The target is aminodeoxychorismate lyase from Clostridiales bacterium GWB2_37_7.

Target sequence: MTLDQVVILASIIEREAKWDKDRKTISAVFHNRLKKNMKLESCATVQYLLKDQKPDLTYEDLKVDSPYNTYMYAGLPIGPISSPGAKSIEAALYPDDVDYLFFFVSKDGSHIFSRTYEEHLNAQNKLK

Starting nanobody, numbered sequentially along its chain: EVQLQASGGGLVQAGGSLRLSCAASGSTISSYAMAWYRQSPGKERELVAKSYYEEITYADSVKGRFTISNDAAKNTVDLQMNSLKPEDTAVYYCNADGIVSPGQGVGSENVWGQGTQVTVSS

Structure prediction before any mutation:
């Protein structure tokens, strides 16, 4: 990864993580998706495009046509979405060595990670 | 908003083959979990095959006989059905499930196409 790519990735990690303990695992998900040419699908990149922050994004919000929107285009967004701190930059450089591909945010702001689509759906359904 | 159109159903003799196609419009299928379901009279609708990137799932009753495939260029998801049996007779439905990162309060998009009838005679 180039320095610009590290900063861009760190900017997403900065906005996704509430807890320091999740930063390297969130980074691992994004690194794994990039390796597999999967879309990053980060809500933070969509929230960046919206003038007013929304607690509940609609599916239409996820379809905003922008090179920042990781639901629309594979790879990193065209630029940073925040000013990343040192811990997010560290996590971008040194992700956890795990095979997670999915995450979602629990009620307390922590992330729940999954390796497969089915695990992800099951985890989401349990928290309904 | 994604819209789905299923086609390719028909009447076929046991042992035969059919290829169902689901054409999507209004959005690309690359981020959706695409699936085929079927429903026989008097039974609940059941999953036949599901595809999300490299992850593919088949119902046990169709493993080895059916193949799901995506074509991003055509924006279609197909179901190749081989070695058809009378018990495969059903209305087949295409489904797109938009997996959204579940930031607080983000709902999933779940879209169904119209059914296409498959009838397998003995």
């Amino acid at each position: 990864m180039t320095l610009d790519q590290v900063v861009i990735l760190a900017s997403i990690i900065e906005r996704e993580a509430k807890w320091d303990k999740d930063r390297k695992t969130i980074s691992a998900v994004f690194h794994n998706r990039l390796k597999k040419n999967m879309k990053l699908e980060s809500c933070a990149t969509v929230q960046y495009l919206l003038k007013d922050q929304k607690p509940d994004l609609t599916y239409e919000d996820l379809k905003v046509d922008s090179p920042y929107n990781t639901y629309m285009y594979a790879g990193l967004p065209i630029g940073p979405i925040s000013s990343p701190g040192a811990k997010s930059i560290e996590a971008a450089l040194y992700p956890d060595d795990v095979d997670y591909l999915f995450f979602f945010v629990s009620k307390d702001g922590s992330h729940i990670f999954s390796r497969t689509y089915e695990e992800h759906l099951n985890a989401q359904n349990k928290l309904k | 908003e994604v819209q789905l159109q299923a086609s390719g159903g028909g009447l076929v003799q046991a042992g035969g083959s059919l290829r169902l196609s689901c054409a999507a419009s209004g959005s690309t299928i690359s981020s959706y979990a695409m699936a085929w379901y079927r429903q026989s009279p008097g039974k609940e609708r059941e999953l036949v095959a599901k595809s999300y990137y490299e992850e593919i799932t088949y119902a046990d009753s169709v493993k080895g006989r059916f193949t799901i495939s995506n074509d991003a260029a055509k924006n279609t998801v197909d179901l190749q059905m081989n070695s058809l049996k009378p018990e495969d007779t059903a209305v087949y439905y295409c489904n797109a499930d938009g997996i959204v990162s579940p930031g607080q309060g983000v709902g999933s998009e779940n879209v169904w196409g119209q059914g296409t009838q498959v009838t397998v005679s003995s």

Every structure and outcome here is a computed view of the interface, and none has been measured in the lab.

## Design 1

The Y52K, I99V, P102D variant, modelled with the target, is seemingly a far weaker binder. It finds no reliable pose. In the starting baseline, CDR2's Y52 hydrogen-bonds to target E41 and packs against target F102 and Y117. In CDR3, P102 rests on target F103, while I99 only grazes target Y71. Putting charges against aromatic surfaces is plausibly the problem.

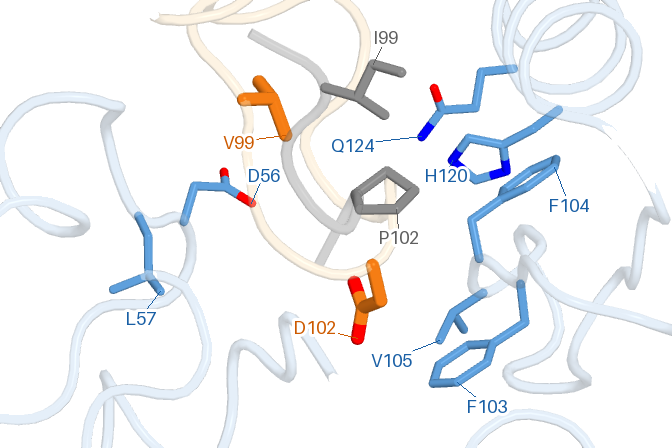
P102D and I99V near target F103, V105 and H120, with old side chains gray, new ones orange and target residues blue. Each close-up shows one of several predicted models, with close polar atoms joined by dashes; some don't hold up in repeat predictions, and the text doesn't count them.

## Design 2

T28I and Y32L, both in CDR1, bring a predicted affinity gain and enter the baseline. L32 packs on target Y59, whereas the tyrosine only brushed target K63. I28 makes no lasting contact. Elsewhere, binder Y52 gains a hydrogen bond to target R33 and binder V111 reaches target Y59, perhaps outweighing the lost salt bridges from binder K50 and E54.

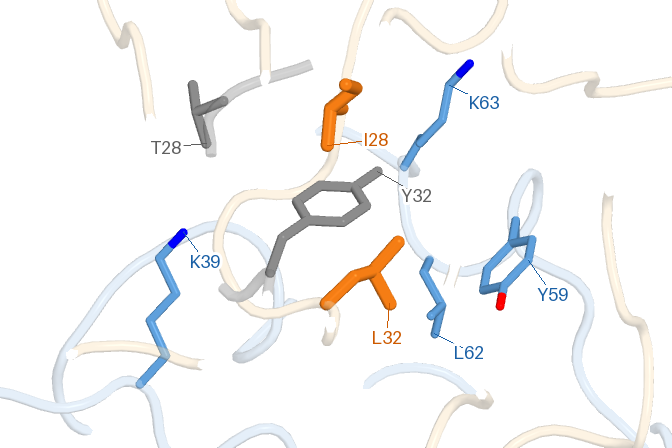
Y32L and T28I with target K39, Y59, L62 and K63.

## Design 3

S31W, E55Q and V100Q leave a far weaker predicted binder, with no dependable pose. CDR1's S31 had hydrogen-bonded to target E41 and the Y71 backbone, where tryptophan may be too bulky. CDR2's E55 had bonded to the backbone of target Y117 and E118, which glutamine may do less well. V100Q turns a nonpolar CDR3 contact with target Y117 polar.

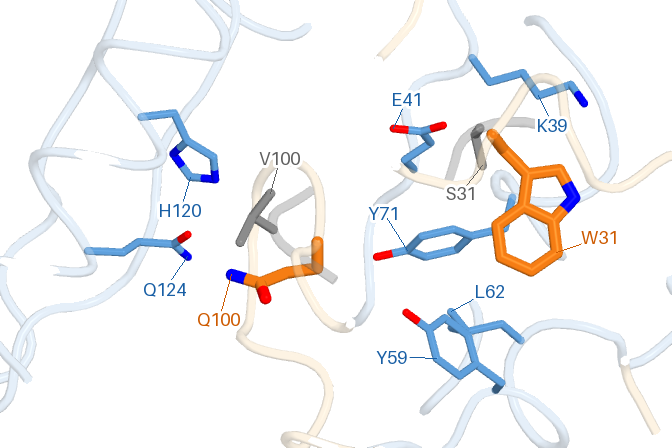
V100Q and S31W with target E41, Y59, Y71 and H120.

## Design 4

The calculations indicate that Y52L, Q104M and E109L strongly disfavor complex formation. No convincing pose emerges. Leucine cannot make Y52's hydrogen bonds to target R33 and E41, or CDR3 E109's bond to the target Y59 backbone. Q104 had simply packed on target C43, so I suspect the two leucines more than the methionine.

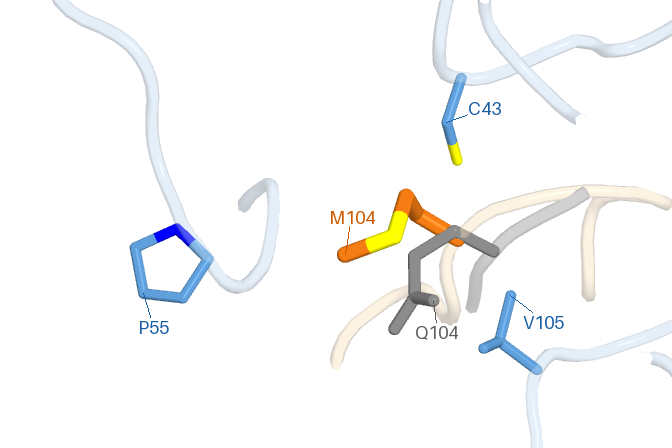
Q104M with target C43, P55 and V105.

## Design 5

Predicted affinity for D97Y, P102A and G105V goes up, and these CDR3 edits join the baseline. The pose shifts. Y97 packs on target L121, where aspartate only skimmed target Y117. V105 lies against target L57, T58, Y59 and L62, where glycine had no stable contact.

A102 keeps proline's packing on target F30 and F103 and adds backbone hydrogen bonds with target E41 and C43, plausibly helped by the amide hydrogen that proline lacks. Binder K50 also regains its salt bridge to target E118.

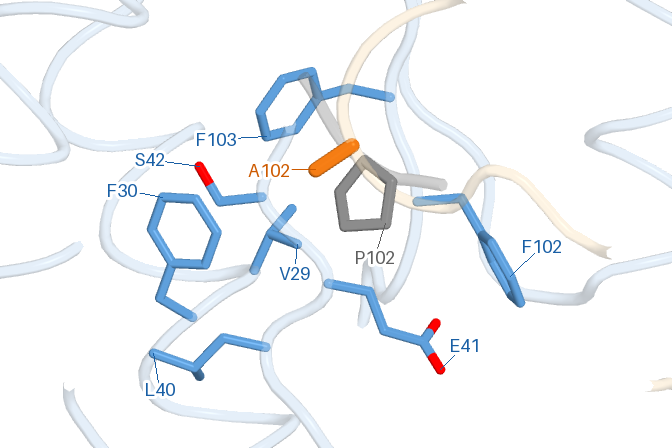
P102A with target F30, E41 and F103.

## Design 6

With S31F, V100I, A102P and S108P, the modelled association deteriorates sharply. The pose becomes unreliable. Phenylalanine cannot keep S31's hydrogen bond to target E41, and restoring P102 removes a backbone donor beside target E41 and C43. V100 had packed on target Y59, which S108 scarcely touched. Two added prolines may also strain CDR3.

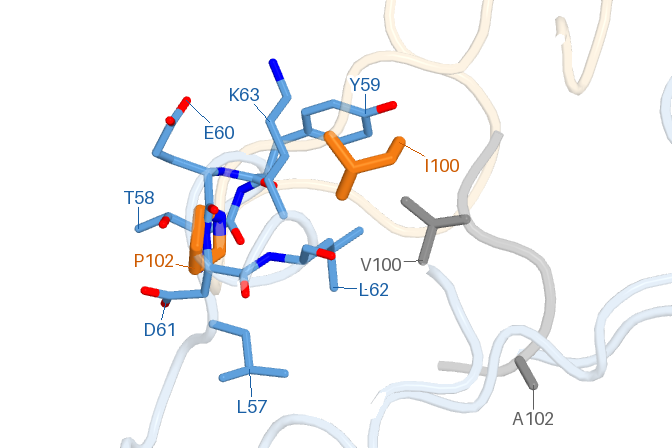
A102P and V100I, laid onto the baseline's pose, with target residues L57 through K63.

## Design 7

The I28P, S30A, S101T variant is modelled as a much weaker binder. In CDR1, P28 stays peripheral, and A30 trades a hydrogen bond to the target Y71 backbone for packing on target L62. In CDR3, T101 keeps serine's bonds to target E41 and F103 but loses the one to R33. Nearby, binder G103 loses its backbone pairing with target F103, so the extra methyl may disturb the loop.

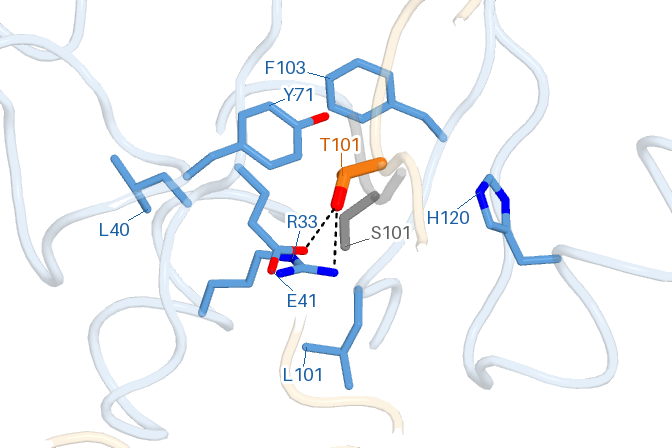
S101T with target R33, E41 and F103.

## Design 8

Y52I, Y53T, E55N and V106H bring a large predicted affinity loss. No pose is trustworthy. Three edits shorten CDR2 side chains together: Y52 had reached target R33 and E41, Y53 target M38 and K39, and E55 target T116 to E118. Shorter residues probably cannot span that surface. Histidine also replaces CDR3's V106, whose backbone paired with target L57 and Y59.

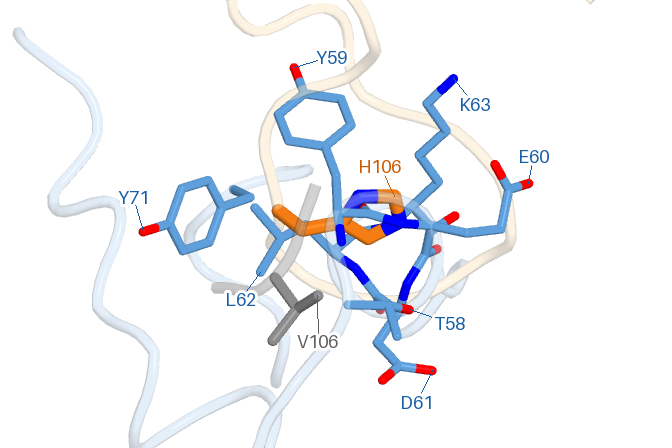
V106H, laid onto the baseline's pose, with target T58, Y59 and L62.

## Design 9

L32Y, G98L, I99T and Q104R make a far stronger predicted binder, which becomes the baseline. In CDR3, R104 swaps a hydrogen bond to the target V105 backbone for packing on that residue and a salt bridge with target D56. T99 exchanges packing on target Y117 for a hydrogen bond to Q124. L98, like the glycine before it, makes only glancing contact.

The restored Y32 hydrogen-bonds to target K63, where leucine had come to merely graze target Y59. Binder I28 now settles against target L62, K63 and Y71. Well-matched polar partners probably help, though no single edit can take the credit.

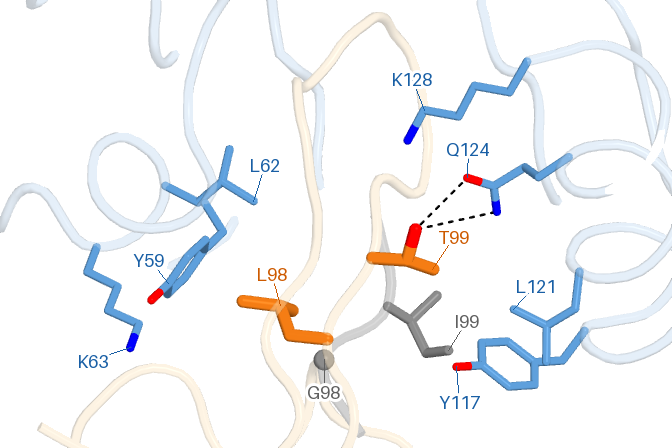
I99T and G98L with target Y59, L62, Y117 and Q124.

## Design 10

The calculations indicate that I28P and V105P disfavor the complex. Of I28's packing on target L62, K63, Y71 and M72, proline keeps only M72. P105 gives up valine's seat on target L57, T58 and L62, and neighboring binder R104 loses its salt bridge to target D56. Proline may both cover less surface and bend these loops awkwardly.

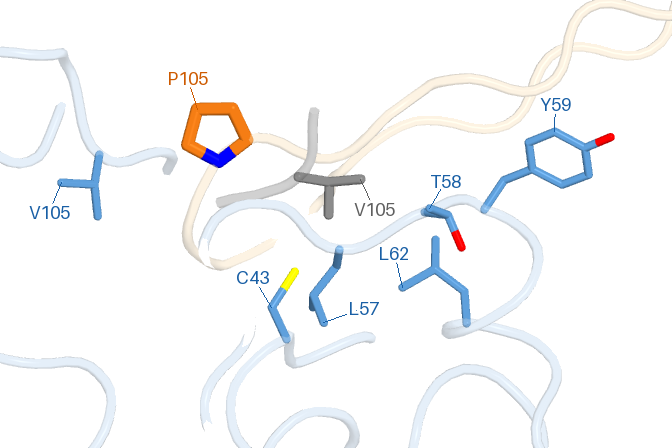
V105P with target L57, T58, Y59 and L62.

## Design 11

Predicted affinity for Y53F and Y97K goes down. F53 still packs on target M38 and adds K36, but without the hydroxyl it loses hydrogen bonds to target E41 and the K39 backbone. K97 only brushes target L121, where tyrosine had packed. Binder Y52 also lets go of target R33. Both the hydroxyl at 53 and the ring at 97 may matter.

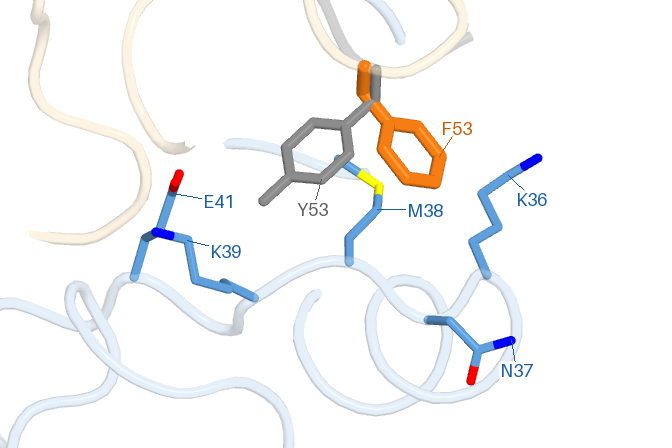
Y53F with target K36, M38, K39 and E41.

## Design 12

With S31N and K50S, the modelled association weakens greatly. N31 keeps serine's hydrogen bonds to target K39 and E41 and adds one to the Y71 backbone. S50, in CDR2, loses both lysine's packing on target Y117 and its salt bridge to E118. That makes K50S the likelier cause, although binder I28 also loses most of its packing.

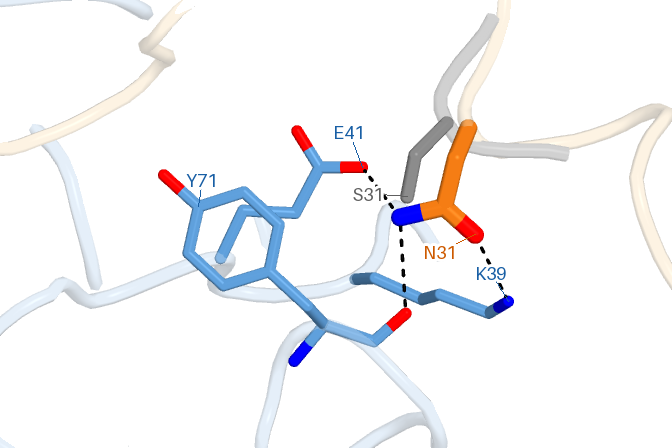
S31N with target K39, E41 and Y71.

## Design 13

The I28R, Y97V variant is a weaker binder in the model. R28 makes no steady contact where isoleucine packed, perhaps because its charge sits poorly beside target K63. V97 appears too short to reach target L121. The hydrogen bonds from binder Y32 to target K63 and from binder T99 to target Q124 also disappear.

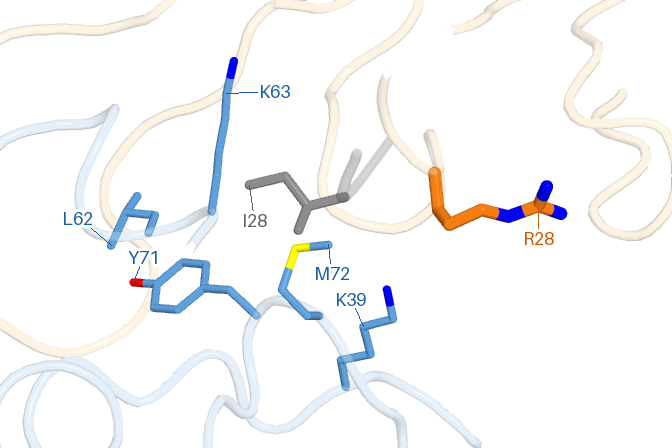
I28R with target L62, K63, Y71 and M72.

## Design 14

T99M and A102T bring a large predicted drop in affinity. M99 packs on target Y117, L121 and Q124 but forfeits threonine's hydrogen bond. T102 bonds to the backbone of target E41 and C43, yet loses alanine's packing on target F30. These trades hardly explain so large a drop, though CDR1 also loosens from target K39, L62 and K63.

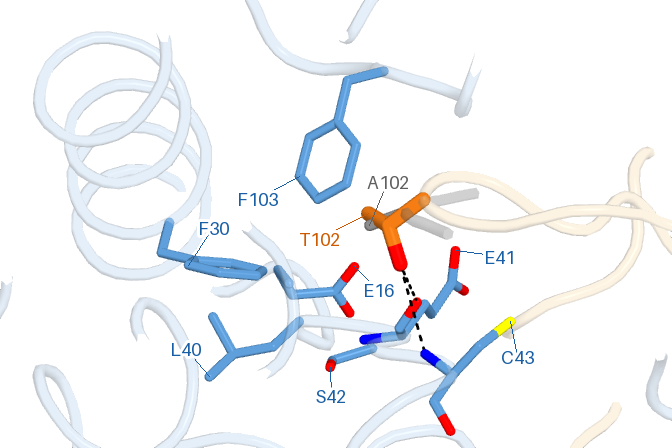
A102T with target F30, E41, C43 and F103.

## Design 15

S30R, V100F and V105L leave a much weaker predicted binder. R30 replaces a hydrogen bond to target K39 with a like-charge encounter. F100 adds packing on target C43, L57 and L62, while L105 leaves valine's place on target L57, T58 and L62 for Q124. The phenylalanine may be displacing its neighbor, and binder V106 loses its backbone pairing with target L57.

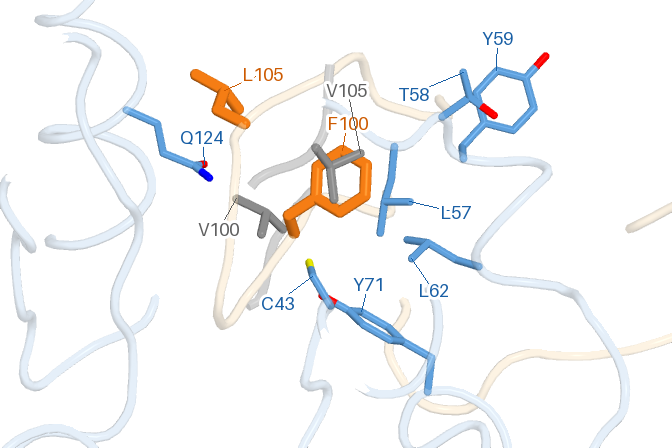
V100F and V105L with target C43, L57, L62 and Q124.

## What the target wants

Design 9 is the best overall, with a confidently modelled interface and far better predicted binding than the start. It carries T28I, D97Y, G98L, I99T, P102A, Q104R and G105V.

Its sequence: EVQLQASGGGLVQAGGSLRLSCAASGSIISSYAMAWYRQSPGKERELVAKSYYEEITYADSVKGRFTISNDAAKNTVDLQMNSLKPEDTAVYYCNAYLTVSAGRVVGSENVWGQGTQVTVSS

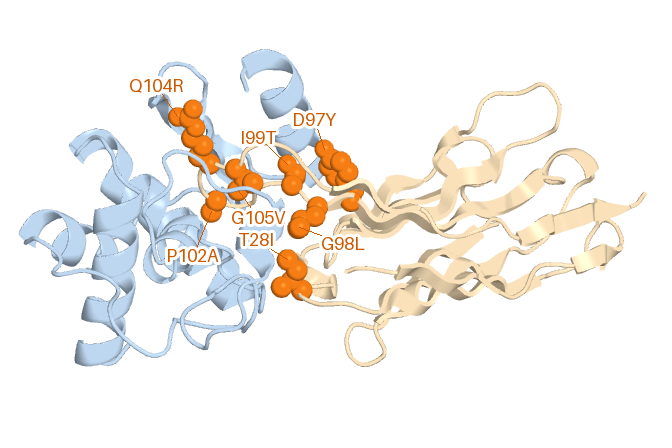
The whole complex, with the target pale blue, the binder pale orange and side chains changed from the start as orange spheres.

Because edits always came in groups, the preferences at each position are inferences. In CDR1, the predictions favor nonpolar I28 against target L62 and Y71, small hydrogen-bonding residues at 30 and 31 beside target K39 and E41, and Y32 reaching target K63. In CDR2, they favor K50 opposite target E118, tyrosines at 52 and 53 that both pack and hydrogen-bond around target M38 and E41, and E55 against the target Y117 and E118 backbone.

In CDR3, they favor an aromatic at 97 on target L121, T99 bonding to target Q124, and a compact stretch from 100 to 103 whose backbone pairs with the target. R104 meets target D56, valines at 105 and 106 lie along target D56 to L62, and E109 pairs with target K63.

The predictions argue against adding prolines, placing large aromatics at 31, shortening the CDR2 side chains, or putting positive charge beside target K39 and K63. Extra packing is not enough if it costs the hydrogen bonds that seem to hold these loops in place.